# Design review: a minibinder for ribosomal protein bL21

The target is large ribosomal subunit protein bL21 from a Chloroflexota bacterium.

Target sequence: MYVVMQIGTRQYIASEGNTIDIDKIDKDPGEAVTFDNILLINSKDKITLGKPHIEGAKVEATVETHLRDKKVLAFRYKNKTRSGTKRGHRQHKTKILINKINIGQKKTIKKSTENK

Starting binder: GPDDEREIREIAQMIAIIEDIIRKLRRMLAEFLEELAEAGDDEEIEEYIRSIRYILADLYRQLADLKRRLRRLLAQ

Computed backbone of the complex, before any changes:
């Protein structure tokens, strides 16, 4: 089972138990985070599509770490390529663990009104 | 090396996932376009079509980026 979720301006594919690298968020490692802009659910060879998001669907994740940029010497890009500049830019990312995907199941809400 | 082999495997897996989603979305898009042509105006169908196109645009971009990264790794 996979979902496509929107975080900021980017879309990410998530599956329970996996990690993904998203654009950096201001959360500390170990913090929980919930994403509710779920665009698509792919389960059992069937797609559920939102308009544009699926009501009641959410992804629960935990921040694992912020990805430390590898030092890349910018002068090497200028020496080696005519226009390699965009590949040398650091992208600040946050690695998150996908703990649980709630796919908009019918809420099992016990109604407080009991008929006798 | 071992790090390259792991990265290659991870990229190939993501490509396969994205291609599967694209195939399913393209099928759904074709079906919605047929329904829209039969029904005329239908705002709900049009919303689904817009949503599919929005998702496809980004998936094609991600797929192209992943395929380029894979080619670079295999050429090393």
């Amino acid at each position: 089972m996979y979902v496509v979720m929107q975080i900021g301006t980017r879309q990410y594919i998530a599956s329970e138990g996996n990690t993904i690298d998203i654009d950096k968020i201001d959360k500390d490692p170990g913090e929980a985070v919930t994403f509710d802009n779920i665009l698509l659910i792919n389960s059992k060879d069937k797609i559920t599509l939102g308009k544009p998001h699926i009501e009641g669907a959410k992804v629960e994740a935990t921040v694992e770490t912020h990805l430390r940029d590898k030092k890349v010497l910018a002068f090497r890009y200028k020496n080696k390529t005519r226009s390699g500049t965009k590949r040398g830019h650091r992208q600040h990312k946050t690695k998150i663990l996908i703990n649980k995907i709630n796919i908009g199941q019918k809420k099992t809400i016990k109604k407080s009104t009991e008929n006798k | 090396g071992p790090d390259d082999e792991r990265e290659i495997r991870e990229i190939a897996q993501m490509i396969a996932i994205i291609e599967d989603i694209i195939r399913k979305l393209r099928r759904m898009l074709a079906e919605f376009l047929e329904e829209l042509a039969e029904a005329g105006d239908d705002e709900e169908i049009e919303e689904y079509i817009r949503s599919i196109r929005y998702i496809l645009a980004d998936l094609y971009r991600q797929l192209a980026d992943l395929k380029r990264r894979l080619r670079r790794l295999l050429a090393q």

All structures and binding changes described here are computed predictions, not measurements.

## 1. L25K

Leu25, on the binder's first helix, packs against the target's Leu40 and Ile47. Carrying L25K, the binder is predicted to fall far behind the starting design, which remains the current lead. No reliable bound arrangement emerges. The likely cause is the cost of burying a charge against hydrophobic side chains.

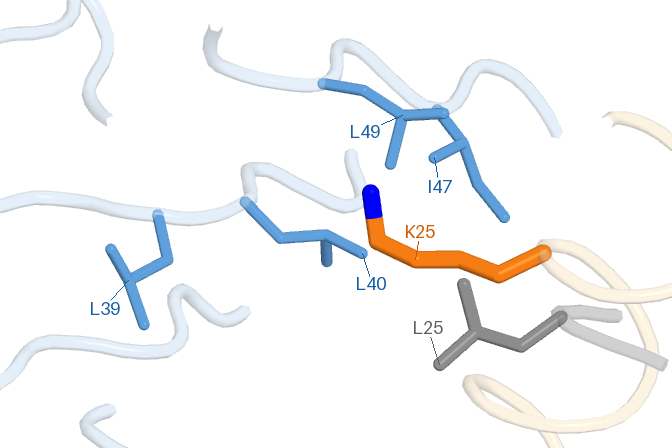
L25K beside target Leu39, Leu40, Ile47 and Leu49, with the old side chain gray, the new one orange and target residues blue. These views use one predicted model apiece and draw its polar contacts as dashes; only those that persist from model to model count as bonds in the text.

## 2. I55Q and R72N

On the second helix, Ile55 rests on target Leu39 and Leu40, while Arg72 has no stable contact. Introduced together, these mutations are a predicted setback for binding. Gln55 still touches both leucines and hydrogen-bonds to the Leu39 backbone, and Asn72 makes no contact. A polar amide probably suits this oily patch poorly, although neither mutation is tested alone.

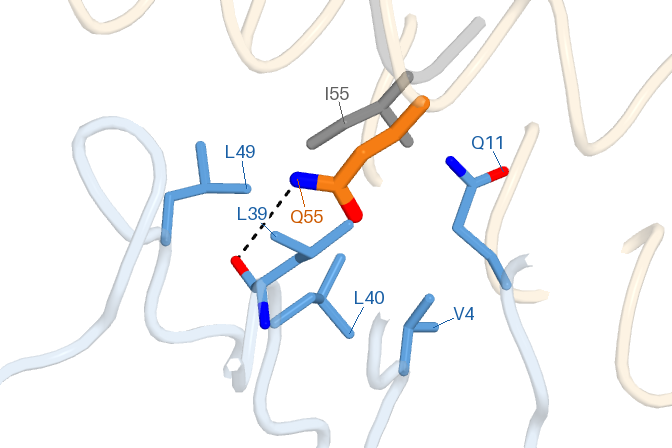
I55Q with target Val4, Gln11, Leu39, Leu40 and Leu49.

## 3. I17T and Y54S

Ile17 packs on target Tyr2 and Ile13, and Tyr54 both lies against and hydrogen-bonds to target Gln6. Should I17T and Y54S be adopted, the target is expected to be held more weakly. Thr17 keeps only Tyr2, Ser54 merely grazes Gln11, and binder Lys24 loses its hydrogen bond to target Asn42. Both replacements remove hydrophobic surface, so either could be responsible.

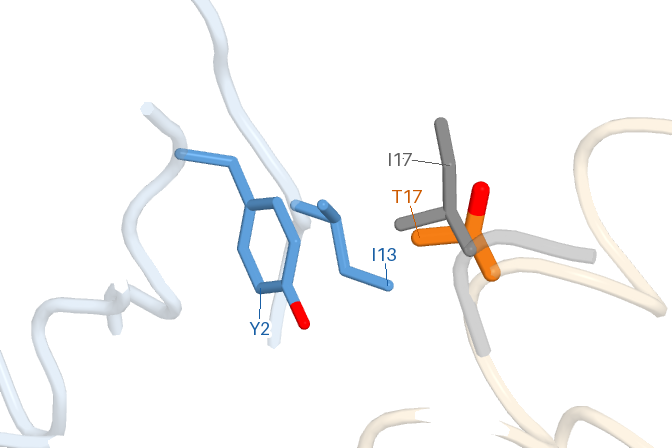
I17T with target Tyr2 and Ile13.

## 4. K24R, E47N, Y48L and I52R

Binder Lys24 hydrogen-bonds to target Asn42, forms a salt bridge with Asp45 and packs on Ile47. Binder Glu47 brushes target Lys51, Tyr48 covers Leu49 and Lys51, and Ile52 meets Leu49. Predicted binding moves sharply downward with the four mutations, and the variant has no dependable docking position. Placing arginine against Leu49 while removing the neighboring aromatic ring is a plausible cause, but the effects cannot be separated.

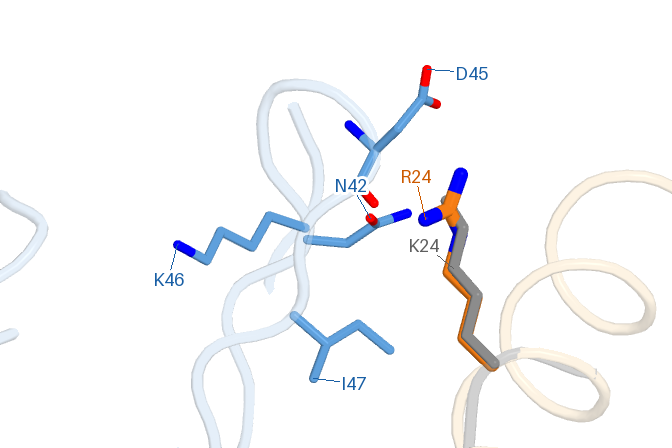
K24R with target Asn42, Asp45, Lys46 and Ile47, the variant laid onto the earlier design's pose.

## 5. E44K

Binder Glu44 forms a salt bridge with target Lys51. E44K leaves the predicted hold on the target looser than the current lead's. The variant cannot be placed with confidence, so its contacts are unknown. Reversing the charge presumably turns an attraction to Lys51 into repulsion.

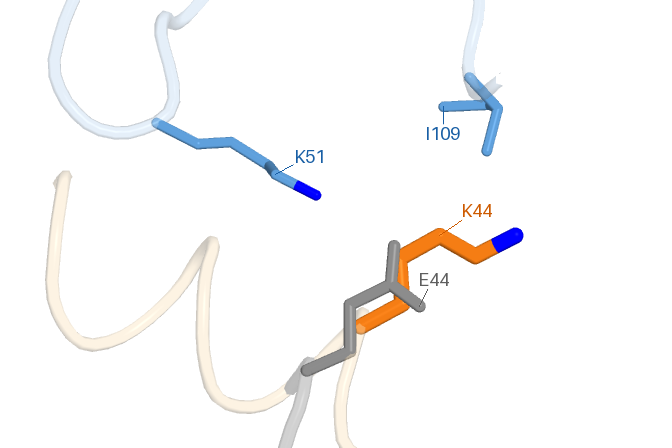
E44K with target Lys51 and Ile109.

## 6. E5A and S51N

Binder Glu5 has no lasting contact, and Ser51 hydrogen-bonds to the backbone of target Gly50. The variant's modelled binding parallels the current lead's, and it is not kept. Ala5 makes no contact either. Asn51 preserves the hydrogen bond and reaches target Pro52, while binder Met28 loses target Leu49. The gain and loss may offset each other.

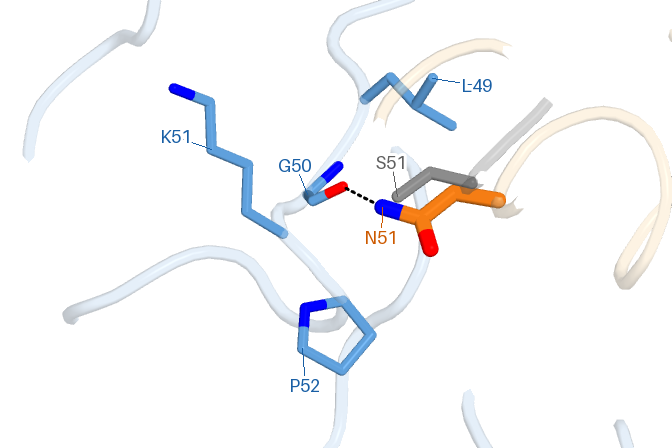
S51N with target Leu49, Gly50, Lys51 and Pro52.

## 7. K24V, M28N, E44D and D58V

Lys24 engages target Asn42, Asp45 and Ile47, and Met28 packs on Ile47 and Leu49. Glu44 pairs with target Lys51, and Asp58 leans on Gln11. With all four replaced, the binder is predicted to underperform the current lead by a wide margin, and no credible complex forms. Valine cannot make lysine's polar bonds, asparagine is a poor hydrophobic partner and aspartate has less reach than glutamate, so several losses may add up.

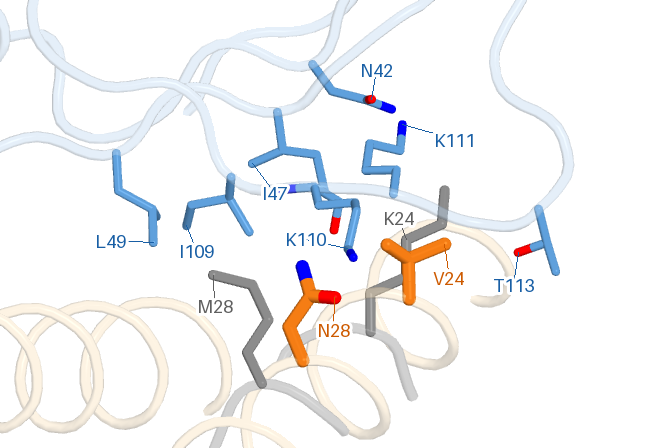
K24V and M28N with target residues including Asn42, Ile47 and Leu49.

## 8. Y54V

Tyr54 supplies both packing and a hydrogen bond to target Gln6. Introduced alone, Y54V is a setback for computed binding. Val54 only skims target Gln11, and a new contact between binder Ile21 and target Ile13 does not compensate. Together with the serine variant, this suggests that the position needs tyrosine's reach, its hydroxyl or both.

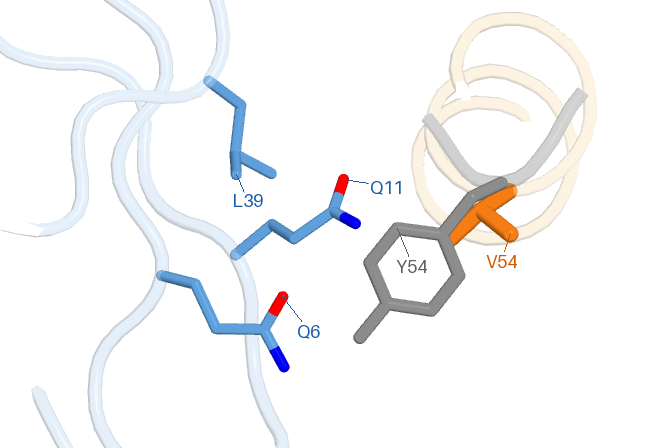
Y54V with target Gln6, Gln11 and Leu39.

## 9. E5A, R6A, I8A and Y60E

None of binder Glu5, Arg6, Ile8 and Tyr60 touches the target consistently. Should these mutations be adopted, the predicted grip weakens. The replacements also stay clear of the target, and binder Phe32 gains a contact with target Ile109. The contacts do not explain the decline, which might reflect altered packing or charge within the binder.

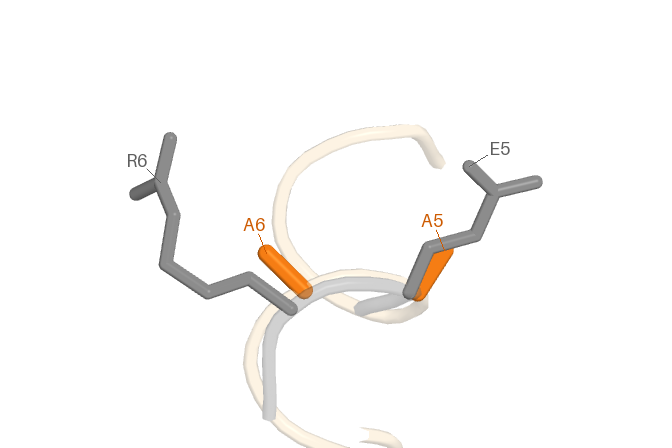
E5A and R6A, with no target residue close enough to draw.

## 10. I18A

Ile18, on the first helix, packs against target Ile13. With I18A, the direction of predicted binding is upward, and the variant becomes the current lead. Ala18 scarcely touches Ile13, while binder Tyr54 gains packing on target Gln11. Removing bulk here may let the helices settle more comfortably against the target.

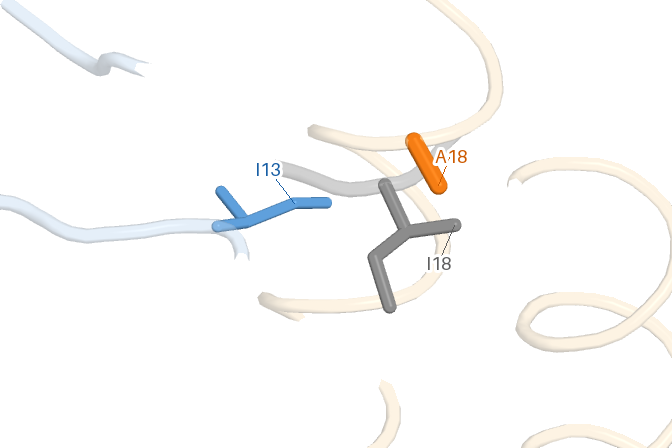
I18A with target Ile13.

## 11. K24R and F32L

In the current lead, Lys24 hydrogen-bonds to target Asn42 and the Lys44 backbone and packs on Ile47. Phe32 has no steady partner. The two mutations leave the modelled hold looser. Arg24 keeps Asn42 and Ile47 and shifts its backbone bond to Asp45, while Leu32 makes no contact. Binder Ile21 gains target Ile13, but Met14 loses it, and Glu44 stops packing on target Lys51. The bulkier arginine may displace the binder, though F32L could also contribute.

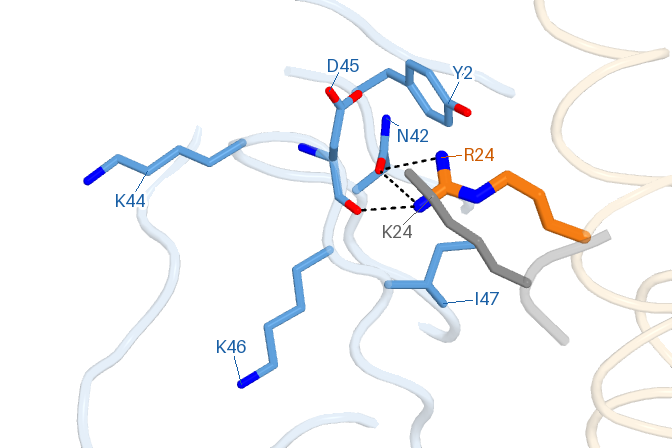
K24R with target residues including Asn42, Lys44, Asp45 and Ile47.

## 12. M14L and I17V

Met14 lies on target Ile13, and Ile17 on target Tyr2. This variant's predicted binding outperforms the current lead's, so both mutations join I18A. Leu14 and Val17 keep the same partners, and binder Tyr54 gives up its packing on target Gln11. The contacts offer no clear explanation, though more compact hydrophobic side chains may fit these target strands better.

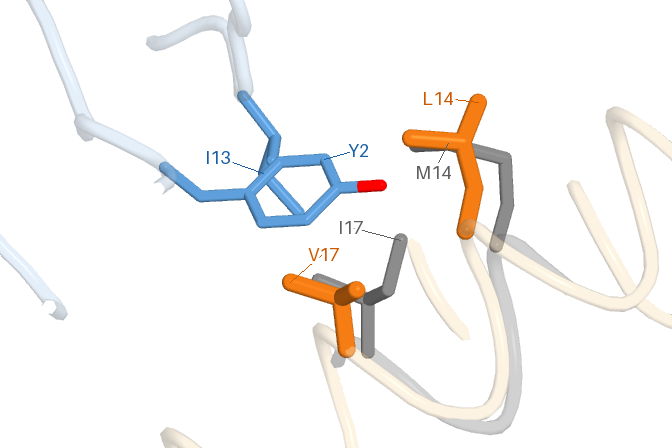
I17V and M14L with target Tyr2 and Ile13.

## 13. M28L, E47A, I55V and D58G

Met28 packs on target Ile47 and Leu49, and binder Glu47 grazes target Lys51. Ile55 sits on target Leu39 and Leu40, and Asp58 on Gln11. Carrying these mutations, the binder is predicted to outperform the current lead, and all four go forward.

Leu28 touches its partners only lightly, Ala47 packs on Lys51, Val55 keeps Leu39, and Gly58 hardly meets Gln11. Binder Tyr54 gains a backbone hydrogen bond with Gln11. Smaller side chains may bring the second helix closer, but no single mutation can take the credit.

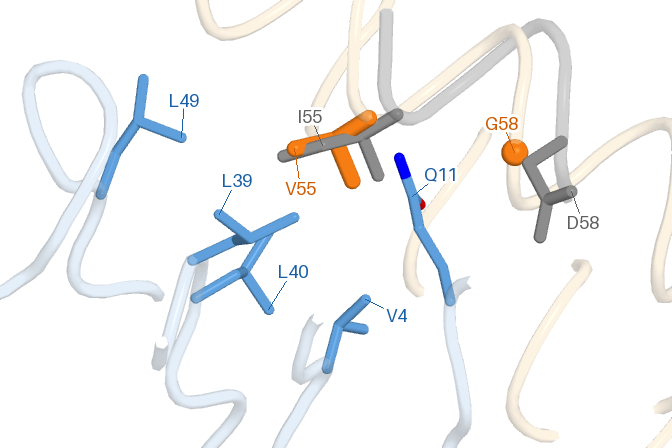
I55V and D58G with target Val4, Gln11, Leu39, Leu40 and Leu49.

## 14. A18Y, I21L, L28F and A47N

Ala18 just reaches target Ile13, and Ile21 packs on Leu40 and Asn42. Leu28 brushes target Ile47 and Leu49, and Ala47 rests on Lys51. Introduced together, the mutations are a predicted setback.

Tyr18 packs on Ile13 and bonds to its backbone, Leu21 meets Tyr2 and Leu40, and Phe28 meets Ile47 and Thr113. Asn47 loses contact. Despite further gains elsewhere, hydrogen bonds disappear from binder Gln13 to target Tyr2 and from Lys24 to target Asn42 and Ser43. The added bulk may push the first helix out of position.

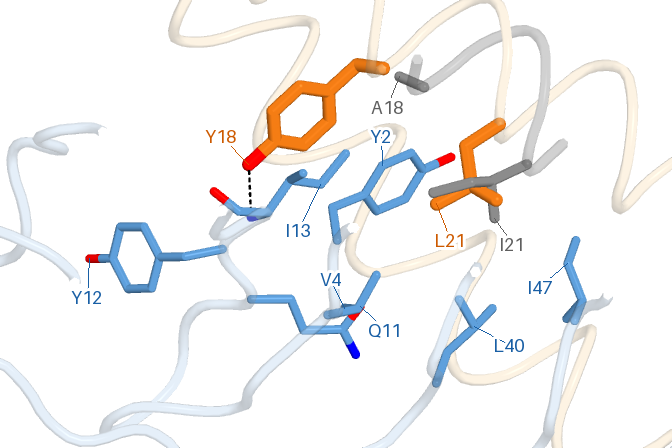
I21L and A18Y with target residues including Tyr2, Ile13 and Leu40.

## 15. L14M and Q62H

Leu14 packs on target Ile13, and Gln62 hydrogen-bonds to the backbone of target Gln11 and Ile13. Should both mutations be adopted, the target is expected to be held about equally tightly, so the lead stands. Met14 keeps its contact, while His62 trades the hydrogen bonds for packing on Ile13. Binder Leu59 gains target Val4, and Lys24 loses its bond to target Ser43. New packing may balance the lost polar contacts.

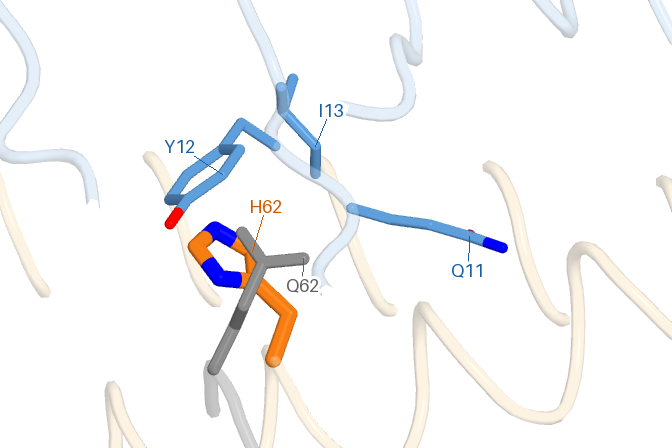
Q62H with target Gln11, Tyr12 and Ile13.

## 16. V17I and S51N

Val17 touches target Tyr2, and Ser51 bonds to the target's Gly50 backbone. Predicted binding moves downward with this pair. Both contacts survive and Asn51 adds target Pro52. However, binder Gln13, Lys24 and Ala47 lose their links to target Tyr2, Ser43 and Lys51, respectively. Since S51N was tolerated in variant 6, suspicion falls on the larger Ile17, although the surrounding binder has since changed.

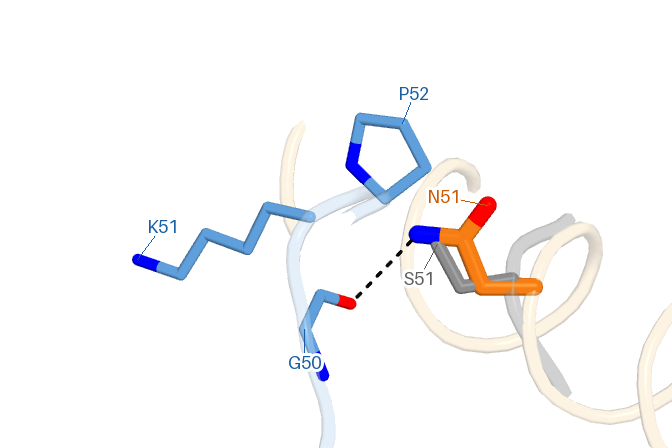
S51N with target Gly50, Lys51 and Pro52.

## 17. I52E

Binder Ile52 packs on target Leu49. I52E leaves the computed hold looser than the current lead's. Glu52 makes only glancing contact with Leu49, while binder Tyr48 picks up target Gly50. As the arginine in variant 4 also suggests, a charged side chain seems a poor match for this leucine.

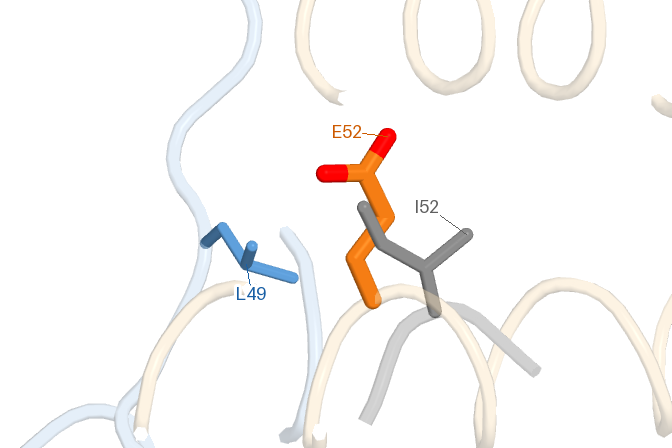
I52E with target Leu49.

## 18. D20F, L25Y, S51L and R72Q

Asp20 grazes target Asn42, and Leu25 packs on Leu40 and Ile47. Ser51 bonds to target Gly50, and Arg72 sits near the similarly charged target Lys71. The variant's predicted binding falls far short of the current lead's, with no trustworthy placement on the target. Tyr25 may crowd its site, and the Leu51 side chain cannot hydrogen-bond. Any benefit from removing the charge at position 72 is hidden.

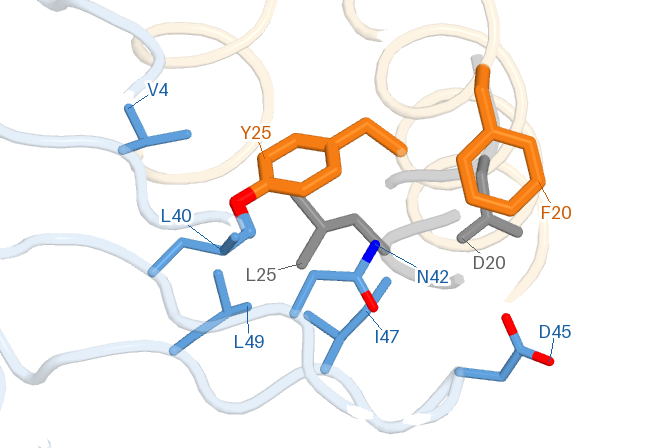
L25Y and D20F with target residues including Leu40, Asn42 and Ile47.

## 19. Q13I and L14I

Binder Gln13 hydrogen-bonds to target Tyr2, and Leu14 packs on target Ile13. Carrying Q13I and L14I, the binder is predicted to match the current lead, which stays in place. Both new isoleucines brush Tyr2, and binder Ile14 also skims target Ile13. Losing the hydrogen bond at no evident cost suggests that this edge of the interface is forgiving.

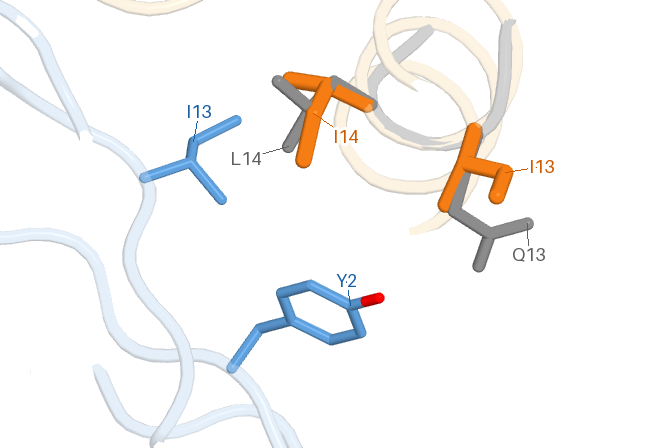
L14I and Q13I with target Tyr2 and Ile13.

## What the predictions favor

The best design is variant 13, carrying M14L, I17V, I18A, M28L, E47A, I55V and D58G. It has a confidently modelled interface and is predicted to bind far better than the starting design.

Final binder: GPDDEREIREIAQLIAVAEDIIRKLRRLLAEFLEELAEAGDDEEIEAYIRSIRYVLAGLYRQLADLKRRLRRLLAQ

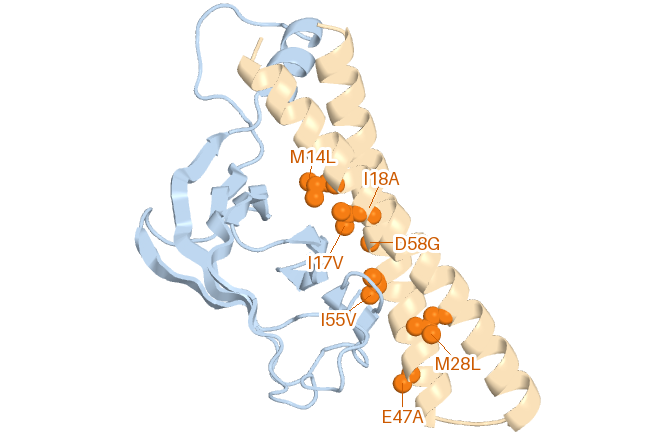
The final complex, with the target pale blue, the binder pale orange and side chains that differ from the start as orange spheres.

The predictions favor an aliphatic center, with binder Ile21, Leu25, Ile52 and Val55 covering target Leu39, Leu40, Ile47 and Leu49, and Tyr48 alongside. Around target Tyr2, Gln11 and Ile13, they favor modest side chains: alanine at binder position 18 and, within combined mutations, valine at 17 and glycine at 58.

At the rim, the best-supported features are binder Tyr54 against target Gln6 and acidic Glu44 opposite target Lys51. Lys24 near target Asn42 and a small hydrogen-bonding residue at 51 facing target Gly50 also appear worth keeping, though they were changed only in combinations. Binder positions 13, 14 and 62 look more tolerant.

The predictions argue against a charge at binder position 25 or 52, a lysine at 44 and a short side chain at 54. More tentatively, they discourage a polar residue at 55 and added bulk on the first helix, even when it creates new contacts.